A binder for subunit C of the archaeal F(420)H(2) dehydrogenase faces a chemically mixed site, in which helices, strands and loops place aromatic and aliphatic side chains among charges and exposed backbone. Covering such a surface displaces water from polar and nonpolar groups alike.

The target sequence is: MTENTRMNEEQMAEKINAAFPEGITSIAISPRRIFMTINKDILLKLCNALKDEFGFEHVSCVCGVDMKTHFQTVYHISSYSNKVVAEIVVDNIPRDKPEVDSIAPLWGGANWHERETYDMYGIIFKGHPKMERILLQDDFGFFPLRKDYDVGRRVA

The starting minibinder, of 93 residues, is: PSKADVLRRLASNKDYLVFRFGDEAYADEAKRIFKAAGDDDDKLIEAIKNFMAFAEKIAKEDPDFSLEDMRNSAIYKLAARVLENNGLEVPHH

Folding the sequences together gives this model.
């Protein structure tokens, strides 16, 4: 019965693939880990399922990646009850409209991660309860971790 | 503002450091490391190296601390960019 109340990464990946026939561009597993690359359009629906159906309860990472032509966001979310970590990459976020849905309403622990990402990259998390810059003034028109910021500049 | 200016702002924000280190004592030590540099850019390079070494030390001693998550943080990425902008190699980057 205990093994029937716990879902391993293989069983979980199978159920996720079945529930999301579109929007997952790749899915892989390793011991106690699921790796997914997804379209931004399914992020919030996938995360709702992870929370409500698969027992994911802890966000340890939300970060941005500047791929030069586009952005990615990367998420590490844990299910302690199932002993599985999901690593999710939201790919192909357009550079000219850099927006993804916030997961902060689902997990409060994502709040500061998303604000940090916005502050550094200018990726907007739609639905975030307080999408404000942590460190830079709101009227600054630059994002210091973008690859085109300060190219060739040195510490003075 | 330069990357060094942004880095100094992150490193002086205790709430941000507590968020990133998950521990007030770790955050206080990280803040102290960067405060020692003041406005001196050469001392900032030394502070960055000490900060990265401190993160590695915590990762060896504390199983709840993730070096991978720290390396993905804004403070660590900015520190790495400052090293790179000065022609220095970033450890394990």
């Amino acid at each position: 019965m205990t093994e029937n109340t716990r879902m391993n990464e293989e069983q979980m990946a199978e159920k996720i693939n079945a529930a999301f026939p579109e929007g997952i561009t790749s899915i892989a597993i390793s011991p106690r880990r699921i790796f997914m690359t997804i379209n931004k359009d399914i992020l919030l629906k996938l995360c709702n399922a992870l929370k409500d159906e698969f027992g994911f309860e802890h966000v340890s990472c939300v970060c941005g990646v500047d791929m030069k032509t586009h952005f990615q966001t990367v998420y590490h979310i844990s299910s302690y009850s199932n002993k599985v970590v999901a690593e999710i990459v939201v790919d192909n976020i357009p550079r000219d409209k850099p927006e993804v849905d916030s997961i902060a309403p689902l997990w409060g622990g994502a709040n500061w991660h998303e604000r940090e990402t916005y502050d550094m990259y200018g990726i907007i998390f739609k639905g975030h309860p307080k999408m404000e810059r942590i460190l830079l003034q709101d009227d600054f028109g630059f994002f210091p971790l973008r690859k085109d910021y300060d190219v060739g500049r040195r510490v003075a | 503002p330069s990357k060094a200016d942004v880095l100094r702002r992150l490193a002086s924000n205790k709430d941000y450091l507590v968020f990133r280190f998950g521990d007030e004592a770790y955050a206080d030590e990280a803040k102290r490391i960067f405060k020692a540099a003041g406005d001196d850019d050469d001392k900032l390079i030394e502070a960055i190296k000490n900060f990265m070494a401190f993160a590695e030390k915590i990762a060896k001693e504390d199983p709840d601390f993730s070096l991978e998550d720290m390396r993905n943080s804004a403070i660590y990425k900015l520190a790495a960019r400052v090293l790179e902008n000065n022609g220095l190699e970033v450890p394990h980057h």

All structures and effects described here come from computational prediction and evaluation of the interface, not from measurement. Each variant carries mutations in the binder and is compared with the current lead, the best design up to that point.

## Lys3Trp/Val6Ile

It seems that Lys3Trp/Val6Ile, placed in the starting design, favors predicted binding. In the binder's first helix, Trp3 keeps the hydrogen bond to the backbone of target Pro144 and the contact with Tyr149, but trades a salt bridge to Asp150 for packing against Val151. Ile6 retains target Pro144 and exchanges Leu136 for Tyr149. Added nonpolar surface may suit this region, although neither mutation can be credited alone. Both are carried forward.

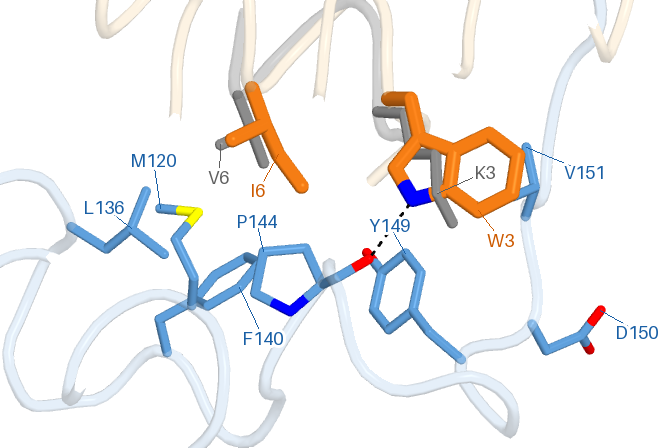
Lys3Trp/Val6Ile near target Pro144, Tyr149, Asp150 and Val151, with old side chains gray, new ones orange and target residues blue. Only one of the repeated predictions is pictured each time, with dashes for its possible hydrogen bonds; the discussion ignores those that don't recur across predictions.

## Lys77Phe

In the presence of Lys77Phe, modelled binding appears diminished. Lys77, in the binder's sixth helix, hydrogen-bonds to target Tyr121 and the Gly64 backbone while lying against Leu145. Phenylalanine preserves only the Leu145 contact, which suggests that the lysine's amino group matters.

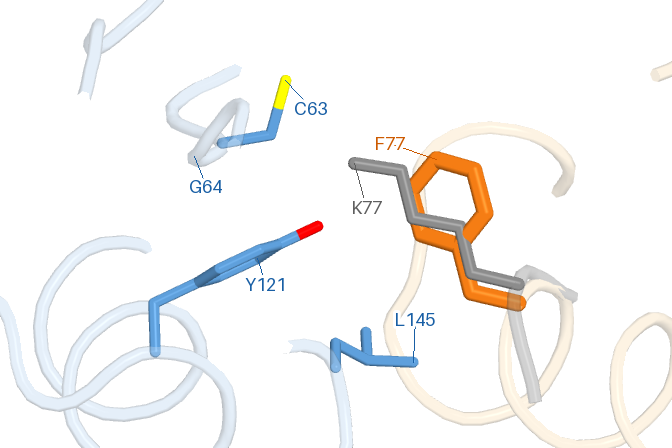
Lys77Phe beside target Gly64, Tyr121 and Leu145.

## Arg20His

Per the model, Arg20His probably enhances recognition of the target. Arg20, in the binder's second helix, forms a salt bridge with target Glu116 and a hydrogen bond with His113, whereas histidine rests against Glu116 and hydrogen-bonds to it. The compact ring may fit better, though the contacts alone do not explain the gain. This variant becomes the current lead.

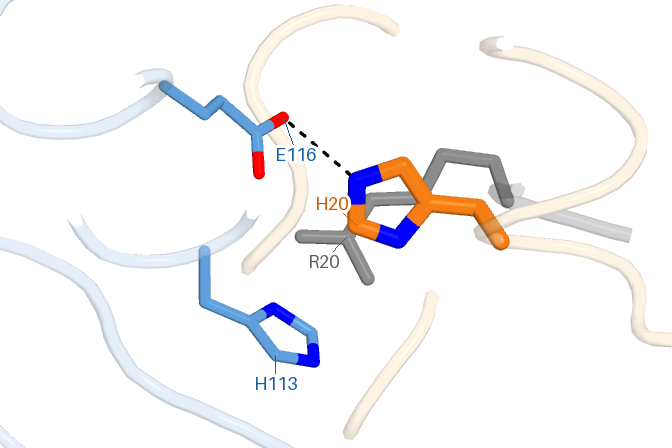
Arg20His with target His113 and Glu116.

## Glu68Asp

Predicted binding after Glu68Asp remains comparable. From the binder's fifth helix, Glu68 forms a salt bridge with target Arg33 and touches His76, but lies near the like-charged Glu87. The shorter aspartate makes no lasting contact, so lost attraction and relieved repulsion may cancel. The current lead keeps Glu68.

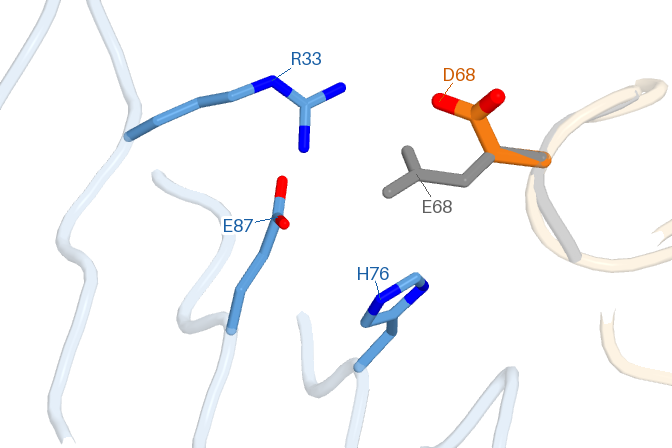
Glu68Asp near target Arg33, His76 and Glu87.

## Ile6Ser/His20Asn

Were the binder to take on Ile6Ser/His20Asn, the expected result would be a large loss of binding. In the current lead, Ile6 meets target Phe140, Pro144 and Tyr149; serine reaches only Pro144. Asn20 loses histidine's hydrogen bond and merely grazes target Glu116. Two patches are weakened together, so their contributions cannot be separated.

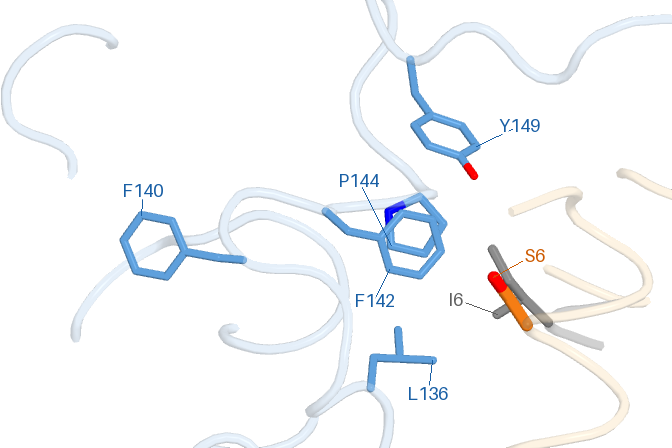
Ile6Ser among target Phe140, Pro144 and Tyr149.

## Pro1Gln

Placed in the current lead, Pro1Gln seems inconsequential for predicted binding. At the binder's N-terminus, either residue contacts target Phe140 and hydrogen-bonds to Tyr149 through its own backbone, which plausibly explains the tolerance. Proline stays.

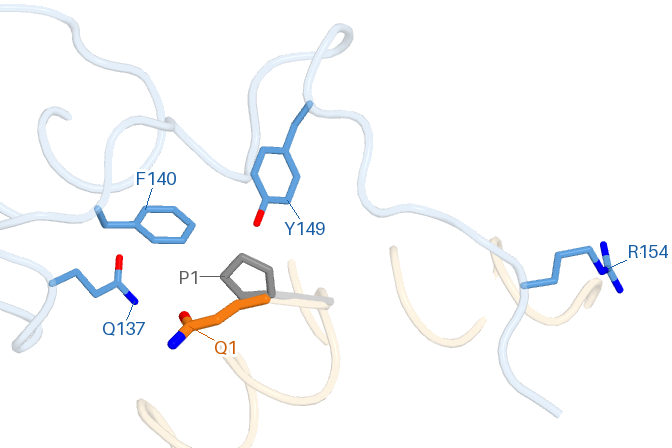
Pro1Gln beside target Phe140 and Tyr149.

## Phe19His/His20Arg

With Phe19His/His20Arg present, computed binding appears weaker. In the binder's second helix, Phe19 lies against target Trp112 and His113; His19 keeps Trp112 and adds a hydrogen bond to it, but leaves His113. Arg20 regains its earlier interactions with target Glu116 and His113. Because this reverses a favorable mutation, the decline need not come from Phe19His.

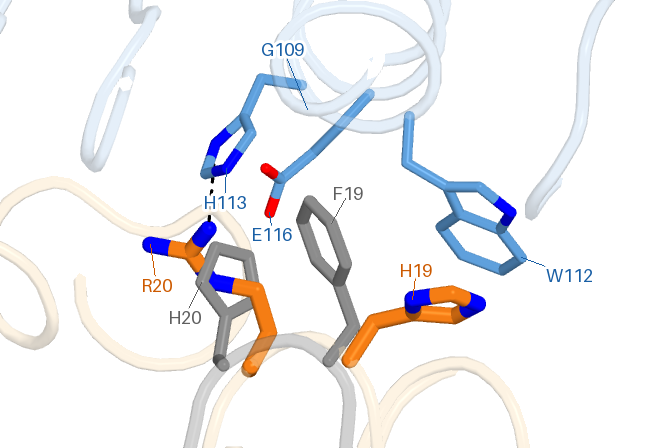
Phe19His/His20Arg with target Trp112, His113 and Glu116.

## Arg9Lys

According to the model, Arg9Lys probably leaves recognition intact. Arg9, in the binder's first helix, only brushes target Leu135, Leu136 and Gln137, while lysine settles against Leu136. The exchange conserves charge at an apparently peripheral position and is not adopted.

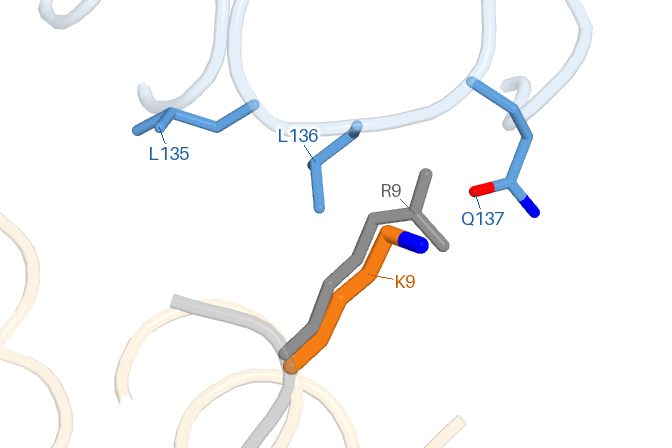
Arg9Lys alongside target Leu135, Leu136 and Gln137.

## Asn72Ala

After Asn72Ala, modelled binding stays about the same. Asn72, in the binder's fifth helix, touches target Cys61 and Cys63, and alanine retains Cys63. The amide thus seems to contribute little, although it remains in the current lead.

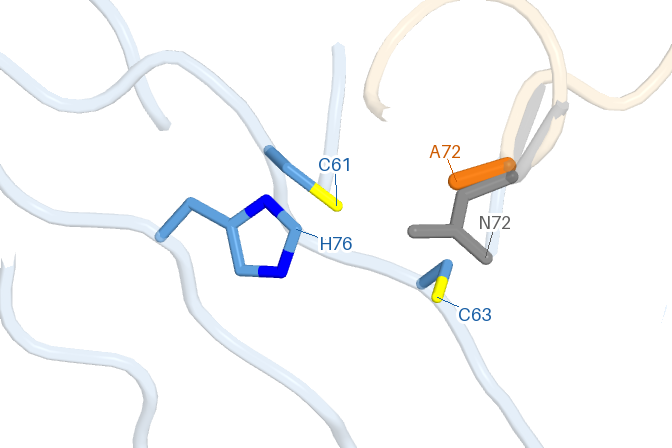
Asn72Ala near target Cys61 and Cys63.

## Arg9Trp/Ala74Trp

Were the binder to acquire Arg9Trp/Ala74Trp, predicted binding would fall sharply. Beforehand, binder Arg9 skims the target, while Ala74, in the sixth helix, sits against target Glu116 and Met120, with its backbone hydrogen-bonded to Glu116. The variant cannot be placed reliably on the target, so its contacts are unknown. An indole may be too bulky for the alanine's space, but neither mutation is tested alone.

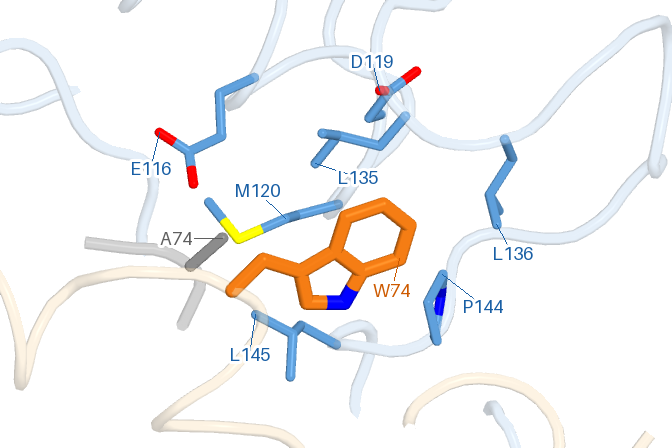
Ala74Trp with target Glu116, Met120 and Leu145.

## His20Tyr/Ser73Tyr

It seems that His20Tyr/Ser73Tyr is strongly unfavorable to predicted binding. Binder Tyr20 gives up histidine's hold on target Glu116 and finds no stable partner. In a binder loop, Ser73 scarcely reaches target Glu116, whereas Tyr73 contacts His113 and hydrogen-bonds to the Ser60 backbone. The lost Glu116 interaction or the bulk of either ring could be responsible.

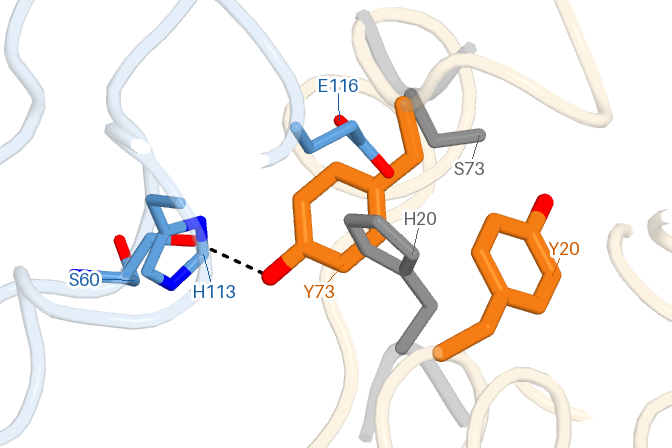
His20Tyr/Ser73Tyr near target Ser60, His113 and Glu116.

## Leu10Val

In the presence of Leu10Val, computed binding appears enhanced. Leu10, in the binder's first helix, touches target Met120 and Leu135. Valine keeps only Leu135, and binder Leu78 now meets target Met120. The smaller side chain may let neighboring nonpolar groups settle together more comfortably. The mutation joins the current lead.

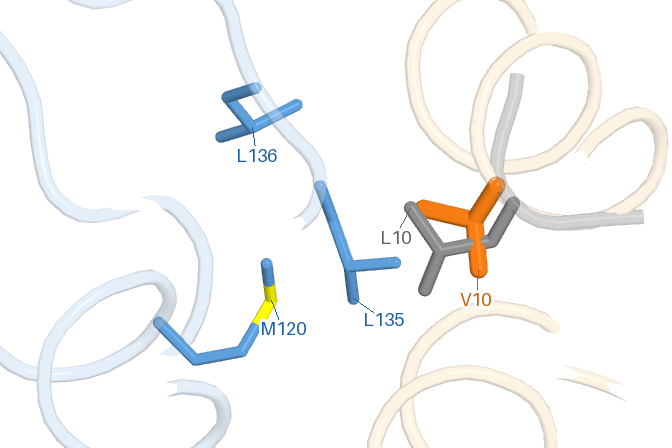
Leu10Val beside target Met120, Leu135 and Leu136.

## Ile6Tyr

Per the model, Ile6Tyr probably impairs recognition. Tyrosine retains target Pro144 and Tyr149 and adds Leu136 and Asp139, but both it and binder Pro1 lose target Phe140. Binder Arg9 exchanges a hydrogen bond to the target's Leu135 backbone for a salt bridge with Asp139. The larger ring may alter how the first helix sits on this loop, so new contacts need not mean a better fit.

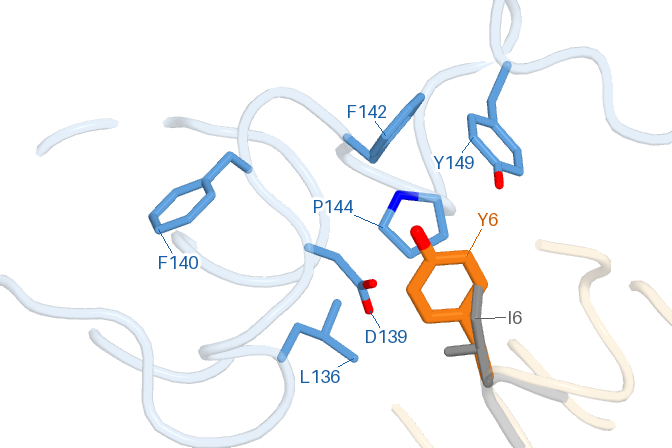
Ile6Tyr among target Leu136, Asp139, Phe140, Pro144 and Tyr149.

## Leu78Glu

Predicted binding after Leu78Glu deteriorates greatly. Leu78, in the binder's sixth helix, spans target Met120 and Leu145, whereas glutamate keeps only Leu145. Binder Trp3 and Arg81 also lose hydrogen bonds to the target backbone, and Ile6 loses target Phe140. Desolvating a carboxylate among nonpolar groups is probably costly and may unsettle nearby contacts.

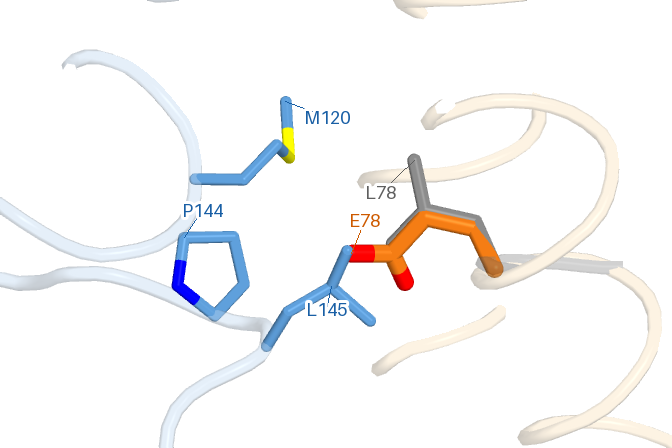
Leu78Glu with target Met120, Pro144 and Leu145.

## Asp69Glu

Were the binder to take on Asp69Glu, essentially no change in binding would be expected. From the binder's fifth helix, either carboxylate hydrogen-bonds to target Ser60 and His76, so the extra methylene appears to be accommodated. Aspartate is retained.

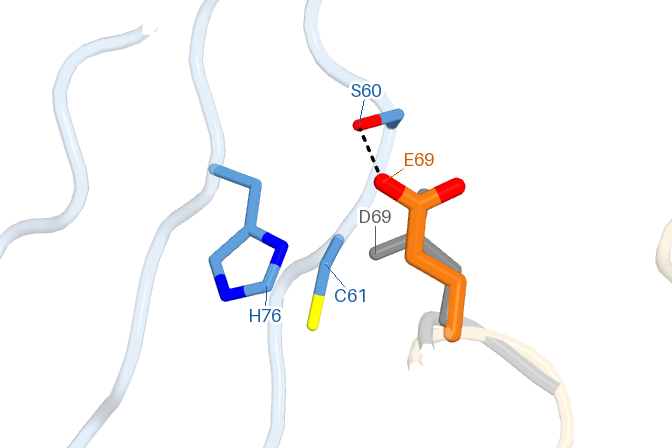
Asp69Glu near target Ser60 and His76.

## Ile6Lys

Introduced into the current lead, Ile6Lys seems highly unfavorable to modelled binding. Lysine touches target Leu136 and Pro144 but abandons isoleucine's aromatic partners, Phe140 and Tyr149. Binder Pro1, Arg9 and Arg81 lose hydrogen bonds as well. A flexible, charged side chain probably suits this nonpolar patch poorly.

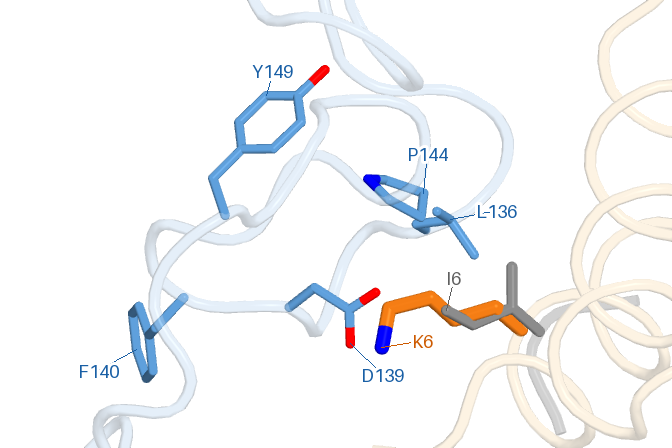
Ile6Lys among target Leu136, Phe140, Pro144 and Tyr149.

## The resulting interface

The best design carries Lys3Trp/Val6Ile/Leu10Val/Arg20His and is predicted to bind far better than the start, with a confidently modelled interface.

Its sequence is: PSWADILRRVASNKDYLVFHFGDEAYADEAKRIFKAAGDDDDKLIEAIKNFMAFAEKIAKEDPDFSLEDMRNSAIYKLAARVLENNGLEVPHH

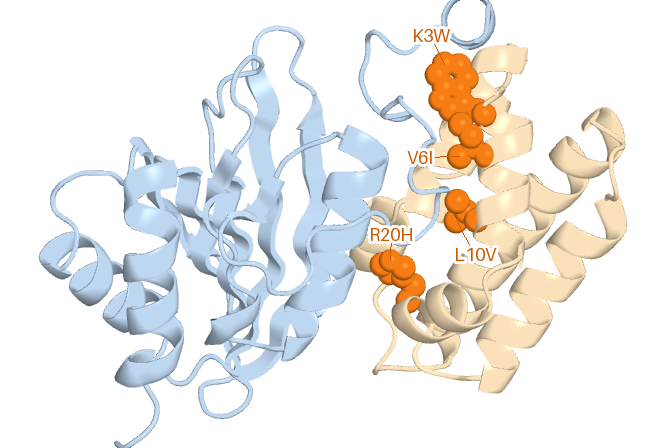
The whole final complex, with the target pale blue, the binder pale orange and side chains that differ from the start as orange spheres.

The predictions favor nonpolar side chains of suitable size against the target's long loop and neighboring Met120. Binder position 6 does best with isoleucine against target Phe140, Pro144 and Tyr149, accompanied by binder Trp3, whose separate contribution is untested. Position 10 prefers valine to leucine beside target Leu135, and position 78 favors leucine across target Met120 and Leu145.

Among polar contacts, the predictions favor binder Lys77 for its hydrogen bonds to target Gly64 and Tyr121, and histidine over arginine at position 20, facing target Glu116. Binder positions 1, 9, 68, 69 and 72 tolerate the modest single mutations examined.

The clearest things to avoid are charge in place of binder Ile6 or Leu78 and an aromatic ring in place of Ile6 or Lys77. On the weaker evidence of paired mutations, the predictions also favor keeping binder positions 73 and 74 small, close to target Glu116.